# Side-chain replacements in a nanobody against a cofactor biosynthesis domain protein

The target was a protein from Methanobacteriales that contains a dinitrogenase iron-molybdenum cofactor biosynthesis domain.

Target sequence: MFGRYRFGSIEYGNKEYNHDIIVHIDGSVSKREKSLSREKYGTSHILSDREIEKLVNENPDVLVVGCGEVGALKVSDEAKNLVKENGIKLVSLPTPEAIKKFNKLKKEGKKVNALIHVTC

Its site consisted largely of loops, including a stretch from C67 to V75, along with F7, T43, P94 and C120. A strand supplied S92 and L93, and helices supplied the charged R38, K80 and E97. The binder was a nanobody, numbered here sequentially along its chain.

Starting sequence: QVQLQESGGGLVQAGGSLRLSCAASGRTFSIYAMGWFRQAPGTEREFVAAIRWSSGRTYYADSVKGRFTISIDKAKNTVYLQMNSLKPEDTAVYYCAAFGRGEESDVEIYWGQGTQVTVSS

Co-folded model of the target and the binder:
């Protein structure tokens, strides 16, 4: 479950992270691989299909993207298409709302994973 | 849908001040936040400041905290950036951004054309 979010930091489980994270279906946490989007688009502010490929391959019911405090992370059309092609529902929201949606889906018994941008 | 018009850029000496303005027009009803980003040549566009439209809550990049102040005039659909104690490293094109809700809860981002700020030493 996601806990406290502040600009630049996020709690998942009993740990605090001061960087963008991925939460896998099994509850494990890894660091966002921003270079995959930077290599494709020249910026980490656009989320590529390359970055979310592993999350899609986990075959969740829902992939949640926390787009930052005000939503400055843009999900690319290529990423949206990859999610759709695999029959996965994409939820992209500002991070404060995204983490609440994630926790609700988890409580409802859905298979859900996430990529969370923690700053803007 | 949403048009952003920036103003207030220019040339200023280090230690000086500038005030940027950005007026939003068009279909602004879905806008829940506005902010400023900047880009120097050869770098990624970087976050500067943002403000939540309804609450007035503000967020700043560490590099500008204490020197820059973001504010809004809701009646004019306008966001401001008061930039004090300017340094040469603040030199960049400053872009206004507006954040709105699209269909399916998607975030839509609208960008201004940018305004040049040059801080001379």
């Amino acid at each position: 479950m996601f806990g406290r979010y502040r600009f630049g930091s996020i709690e998942y489980g009993n740990k605090e992270y001061n960087h963008d994270i991925i939460v896998h279906i099994d509850g494990s946490v890894s660091k966002r691989e921003k270079s995959l989007s930077r290599e494709k688009y020249g910026t980490s502010h656009i989320l590529s299909d390359r970055e979310i490929e592993k999350l899609v391959n986990e075959n969740p019911d829902v992939l949640v993207v926390g787009c930052g405090e005000v939503g400055a992370l843009k999900v690319s059309d290529e990423a949206k298409n990859l999610v759709k092609e695999n029959g996965i529902k994409l939820v992209s929201l500002p991070t404060p709302e995204a983490i609440k949606k994630f926790n609700k889906l988890k409580k409802e018994g859905k298979k859900v994973n996430a990529l969370i941008h923690v700053t803007c | 849908q949403v048009q952003l018009q920036e103003s207030g850029g220019g040339l200023v000496q280090a230690g000086g001040s500038l005030r940027l303005s950005c007026a939003a027009s068009g279909r602004t009803f879905s806008i829940y936040a506005m902010g400023w980003f900047r880009q120097a040549p050869g770098t990624e566009r970087e976050f500067v400041a943002a403000i939540r439209w309804s609450s007035g809550r503000t967020y700043y990049a560490d590099s500008v905290k204490g020197r820059f102040t973001i504010s809004i005039d809701k009646a004019k659909n306008t966001v401001y950036l008061q930039m004090n104690s300017l340094k040469p490293e603040d030199t960049a094109v400053y872009y206004c951004a507006a954040f709105g809700r699209g269909e399916e809860s998607d975030v839509e981002i609208y960008w201004g054309q940018g305004t040049q700020v040059t801080v001379s030493s």

All structures and outcomes described here were computed, and none was measured in an experiment. Each mutant was made from the running best, initially the starting design, and compared with it.

## W53R and V107I

Relative to the starting design, W53R in CDR2 and V107I in CDR3 together made the predicted interaction stronger. Neither tryptophan nor arginine at 53 kept in contact with the target. At 107, valine had rested against the target's G71 and P94, and the longer isoleucine also reached C67 and L93. Fuller coverage of this nonpolar patch is a plausible explanation, although neither replacement was tested alone. The double mutant became the running best.

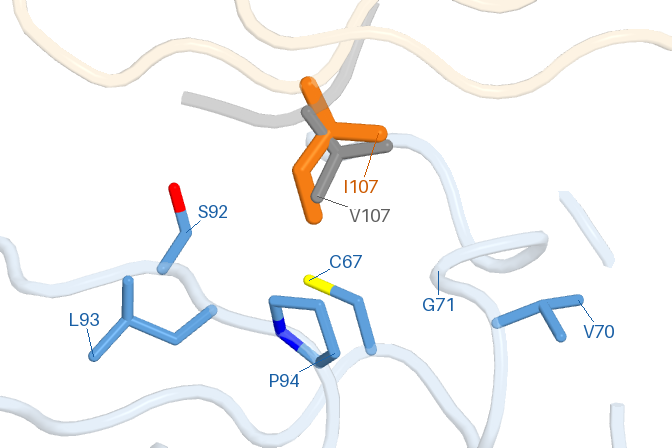
V107I is shown near C67, G71, L93 and P94, with the old side chain gray, the new one orange and the target's residues blue. These views use one predicted model apiece and draw its polar contacts as dashes; the text counts only contacts that most of the models share.

## Y32I

Y32I, in CDR1, left the binder's predicted hold on the target far looser than that of the running best. The tyrosine had lain against the target's V70 and P94 and formed a hydrogen bond to the V70 backbone. Isoleucine is shorter and has no hydroxyl, so it could not supply that bond. The mutant could not be placed reliably on the target, leaving its contacts unknown, and Y32 was retained.

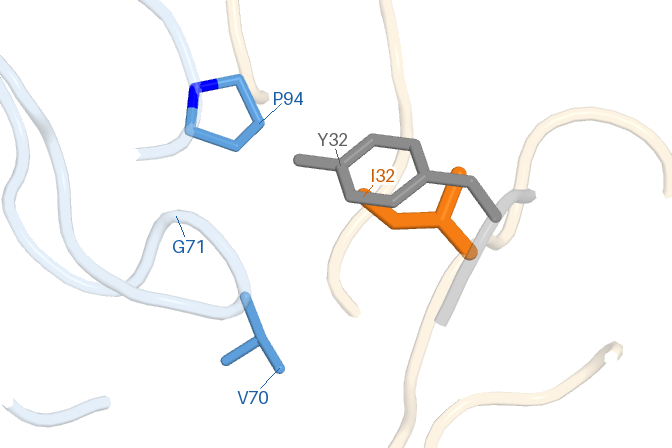
Y32I is shown beside the target's V70, G71 and P94.

## Y59M and R101V

Following Y59M in CDR2 and R101V in CDR3, the target was predicted to be bound about as well as by the running best. Methionine preserved the tyrosine's contacts with the target's F7 and E69 and added V70, but gave up the hydrogen bond to E69. Valine lost the arginine's salt bridge to the target's E97.

Other binder arginines rearranged: R52 switched from E69 to E97, and R57 paired with E69. Both acidic residues thus still had partners, which may have masked a loss. Neither replacement was kept.

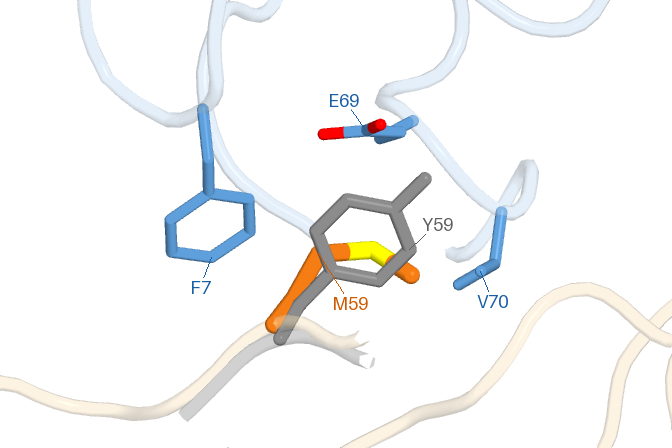
Y59M is shown with the target's F7, E69 and V70.

## D106E

Relative to the running best, D106E in CDR3 strengthened the modelled interaction. The aspartate had paired with the target's K80 in the starting design, but had no persistent contact in the running best. Glutamate, longer by one methylene group, formed a salt bridge to K80, and the binder's R101 also settled against the target's P94. The extra length probably made the lysine easier to reach. D106E was carried forward.

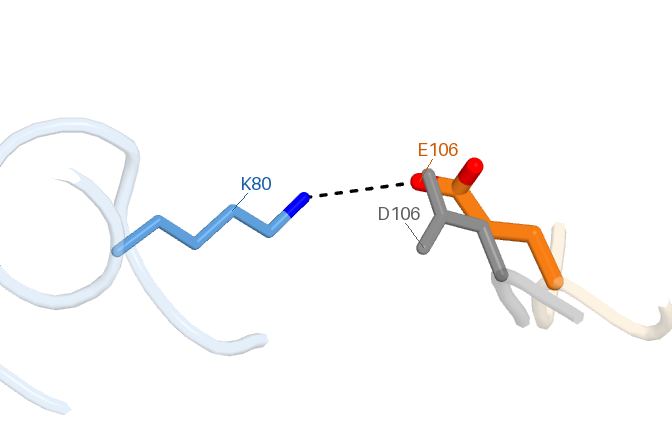
D106E is shown with the target's K80.

## I107P

I107P left the computed hold on the target tighter than that of the running best. Proline met the same target residues as isoleucine had: C67, G71, L93 and P94. The neighboring binder residue, E106, gained a contact with the target's S92. Because the proline ring restricts the backbone, it may have steadied CDR3 in a suitable shape while still covering the nonpolar patch. This mutant became the running best.

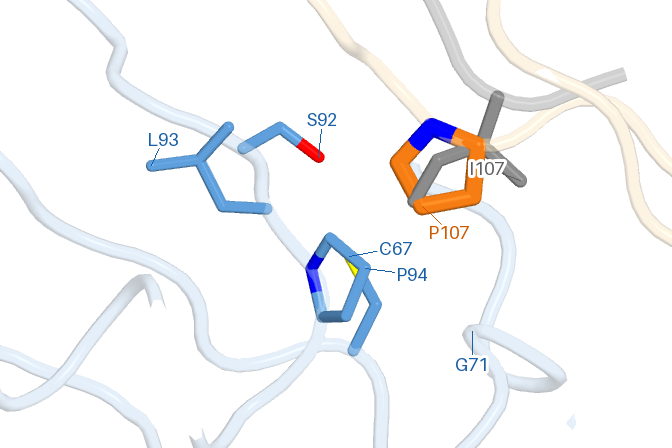
I107P is shown among the target's C67, G71, S92, L93 and P94.

## R52Y

Following R52Y in CDR2, the target was expected to be bound about as well as by the running best. Arginine had formed a salt bridge with the target's E69 and a hydrogen bond to its backbone. Tyrosine kept the backbone bond, exchanged the salt bridge for a hydrogen bond, and leaned against E69 and V70. The added surface contact may have offset the lost charge. R52 stayed in place.

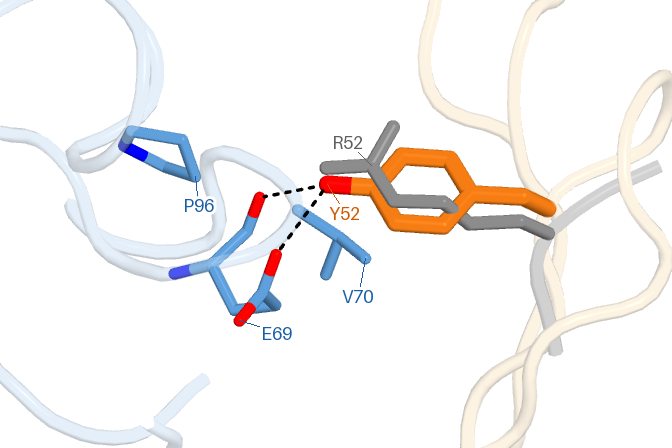
R52Y is shown near the target's E69, V70 and P96.

## E106D and I109L

Relative to the running best, the CDR3 replacements E106D and I109L made the predicted interaction much weaker. Glutamate had paired with the target's K80 and rested on S92, whereas aspartate lost K80 and only grazed S92. At 109, leucine contacted the target's A72 just as isoleucine had. The broken salt bridge was the visible change, but this mutant could not separate its effect from that of the altered branching at 109. Both replacements were discarded.

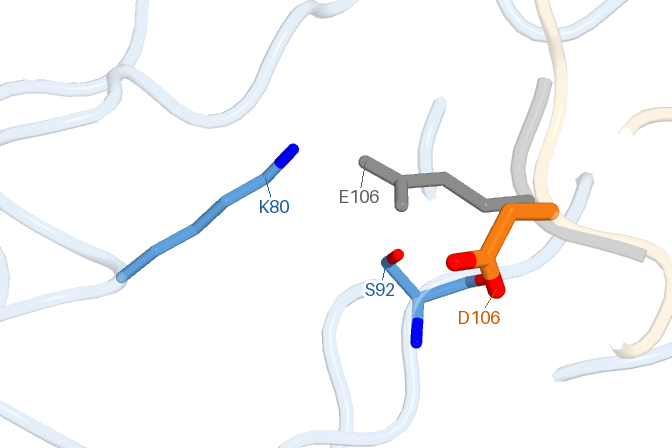
E106D is shown with the target's K80 and S92.

## R101L

R101L greatly loosened the modelled hold on the target, compared with the running best. The arginine's salt bridge to the target's E97 disappeared, and leucine found no lasting contact of its own. The binder's E106 also came away from the target's S92, suggesting that the disturbance spread along CDR3. Unlike in the Y59M and R101V mutant, no other arginine took over E97. R101 was retained.

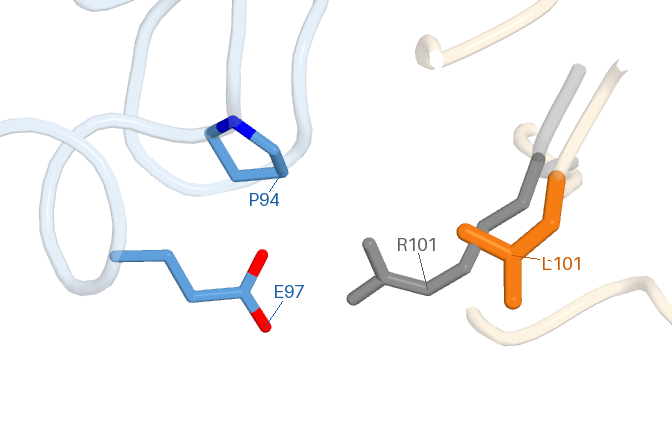
R101L is shown beside the target's P94 and E97.

## S105N

Following S105N in CDR3, predicted binding was about equal to that of the running best. Serine only brushed the target's S92, L93 and P94, and the larger asparagine did the same. The position appeared to lie at the rim of the interface, where an amide found little to engage. The replacement was not kept.

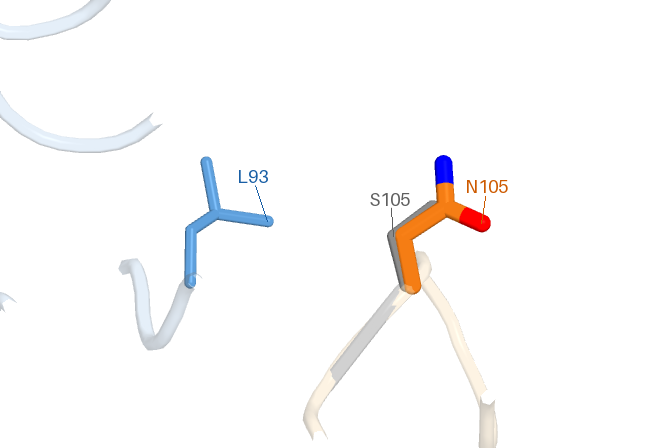
S105N is shown near the target's L93.

## R101K

Relative to the running best, R101K made the computed interaction neither appreciably stronger nor weaker. Lysine did not maintain the arginine's salt bridge to the target's E97, or any other regular contact, so that particular bridge was evidently dispensable. Unlike leucine, however, lysine preserved the positive charge, which may have offered a more diffuse attraction to E97. The running best was unchanged.

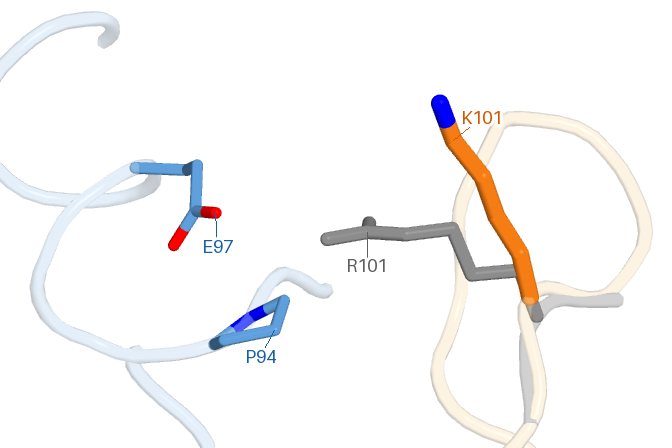
R101K is shown with the target's P94 and E97.

## E106D

E106D on its own left the predicted hold looser than that of the running best. This time aspartate kept the salt bridge to the target's K80, and it formed a hydrogen bond to S92, where glutamate had simply rested. These contacts do not explain the decline, though the result agreed with the earlier preference for glutamate. The decline was smaller than with E106D and I109L together, suggesting that leucine had added to that loss. E106 was retained.

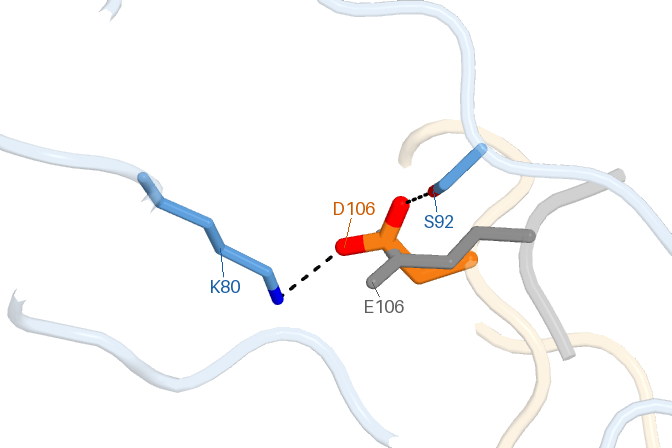
E106D is shown beside the target's K80 and S92.

## Y32K and I109V

Following Y32K and I109V, the target was predicted to be bound less well than by the running best. Lysine lost both the tyrosine's contact with the target's V70 and its hydrogen bond to that residue's backbone. Valine at 109 still met the target's A72.

Elsewhere, the binder's A50 parted from V70, F99 parted from G71, and E44 lost its hydrogen bond to T43, while F37 gained a contact with the target's H45. Such scattered changes suggested that the whole nanobody had shifted. Neither replacement was kept.

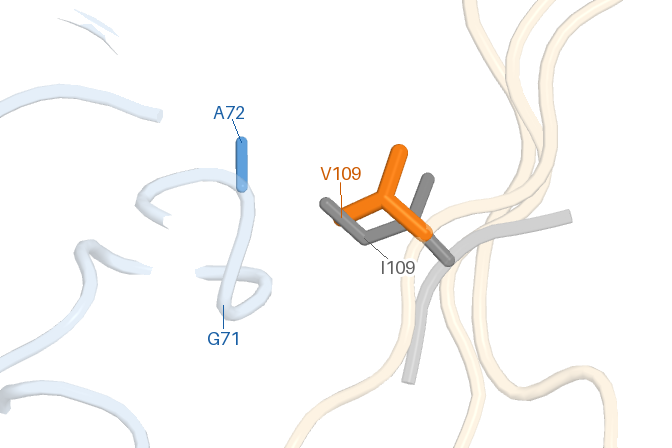
I109V is shown with the target's G71 and A72.

## I109V

Relative to the running best, I109V alone left the modelled strength of the interaction about the same. Isoleucine had sat against the target's A72, while the shorter valine only skimmed G71 and A72. Since this reduced contact was tolerated, Y32K was the likely source of the preceding mutant's decline. I109 stayed in the running best.

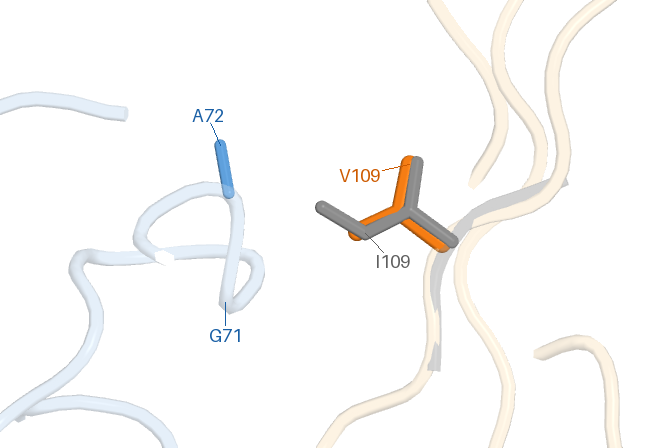
I109V is shown beside the target's G71 and A72.

## R52K

R52K tightened the predicted hold on the target, compared with the running best. Lysine kept the salt bridge to the target's E69 and laid its hydrocarbon stem against E69 and V70. The arginine's hydrogen bond to the E69 backbone was lost, as was the bond from the binder's Y59 to E69. Arginine had offered the charge and tyrosine the close fit against V70, so lysine may have benefited from providing both. R52K was carried forward.

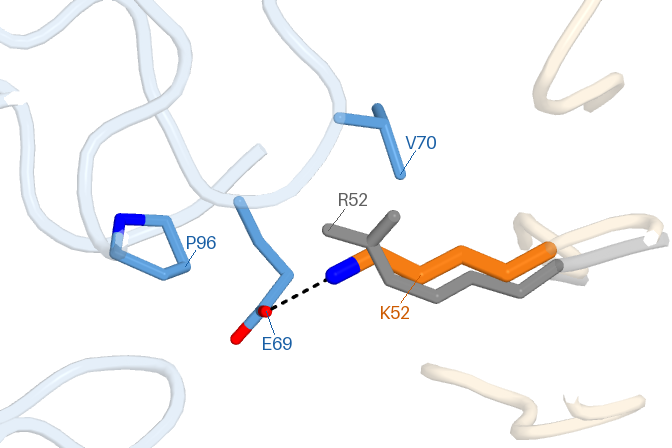
R52K is shown near the target's E69, V70 and P96.

## S105D

Following S105D, the target was expected to be bound about as well as by the running best. Like serine and asparagine, aspartate made only glancing contact with the target's S92, L93 and P94. None of these could offer it an opposite charge, and the result again suggested a peripheral position. S105 was retained.

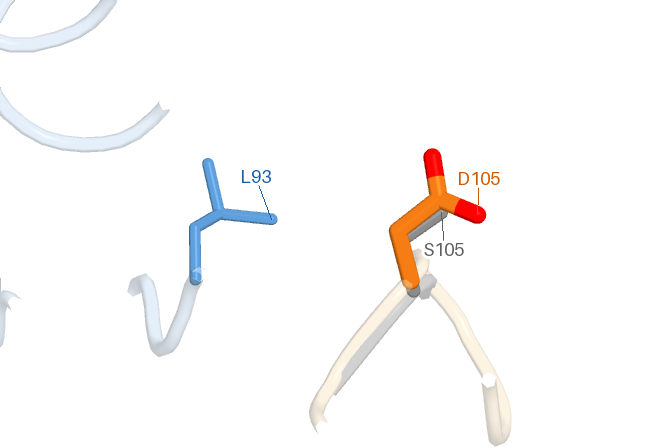
S105D is shown with the target's L93.

## R101M

Relative to the running best, R101M weakened the computed interaction. Arginine had lain against the target's P94 and paired with E97, but methionine held on to neither. The binder's K52 gained a hydrogen bond to the target's E69 backbone, while E106 lost its contact with S92, as it had with R101L. Methionine is long and flexible like lysine but uncharged, which supported the inference that charge mattered here. The replacement was discarded.

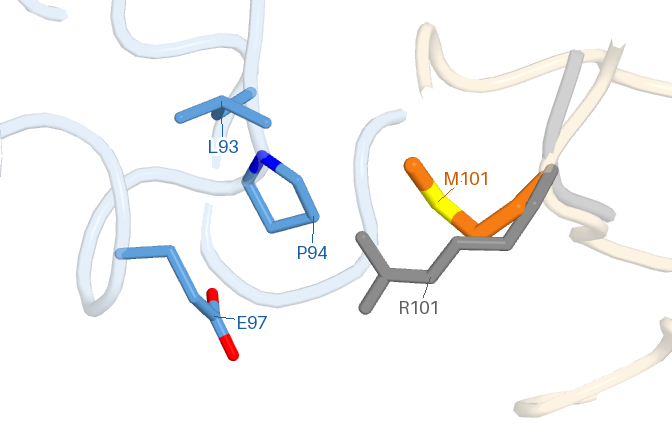
R101M is shown near the target's L93, P94 and E97.

## P107T

P107T left the predicted hold far looser than that of the running best. Proline had fitted against the target's C67, G71, L93 and P94, whereas threonine made only faint contact with G71 and P94. The binder's E106 also lost both its salt bridge to K80 and its contact with S92. Threonine brought a hydroxyl to a nonpolar patch and removed the ring's restraint, and either change could have unsettled this part of CDR3. P107 was retained.

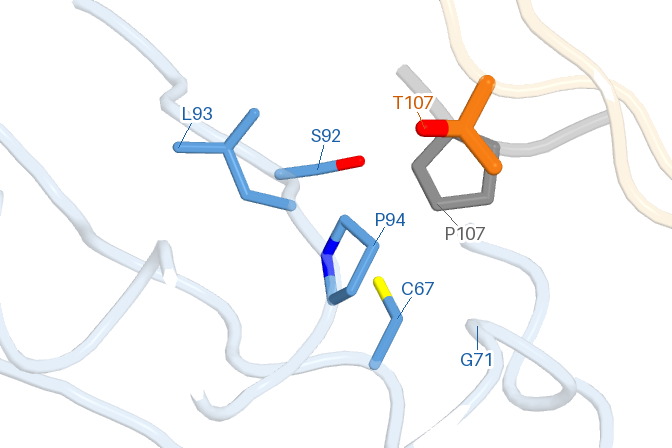
P107T is shown among the target's C67, G71, S92, L93 and P94.

## What the predictions favor against this target

The best design overall carried R52K, W53R, D106E and V107P, the last reached by way of isoleucine. It was predicted to bind far better than the starting design, and its interface was modelled with confidence.

Final sequence: QVQLQESGGGLVQAGGSLRLSCAASGRTFSIYAMGWFRQAPGTEREFVAAIKRSSGRTYYADSVKGRFTISIDKAKNTVYLQMNSLKPEDTAVYYCAAFGRGEESEPEIYWGQGTQVTVSS

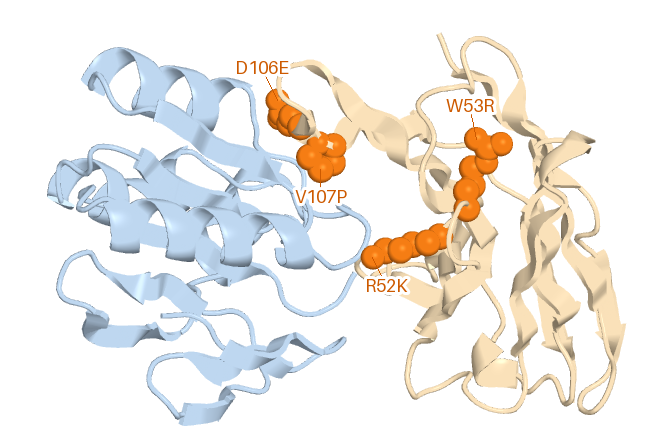
The whole final complex is shown with the target pale blue, the binder pale orange and the side chains that differ from the start as orange spheres.

The target's V70, G71 and A72 formed the center of the interface, covered by the binder's Y32, A33, A50, F99 and I109. In the framework, F37 and F47 met the target's C120, and E44 paired with R38. Of these binder positions, only 32 and 109 were varied, so the roles of the others were inferred from contacts alone.

The predictions favored tyrosine at binder position 32, where it could both cover the target's V70 and bond to its backbone. At 107 they favored a nonpolar side chain, best of all proline, against C67, G71, L93 and P94. Around this core they favored complementary charges: lysine at 52 for the target's E69, glutamate at 106 for K80, and arginine or lysine at 101 near E97. Position 105 accepted each small polar side chain tried, and 109 accepted isoleucine or valine.

The predictions argued against isoleucine and probably lysine at 32, leucine or methionine at 101, aspartate at 106, threonine at 107 and, less certainly, leucine at 109.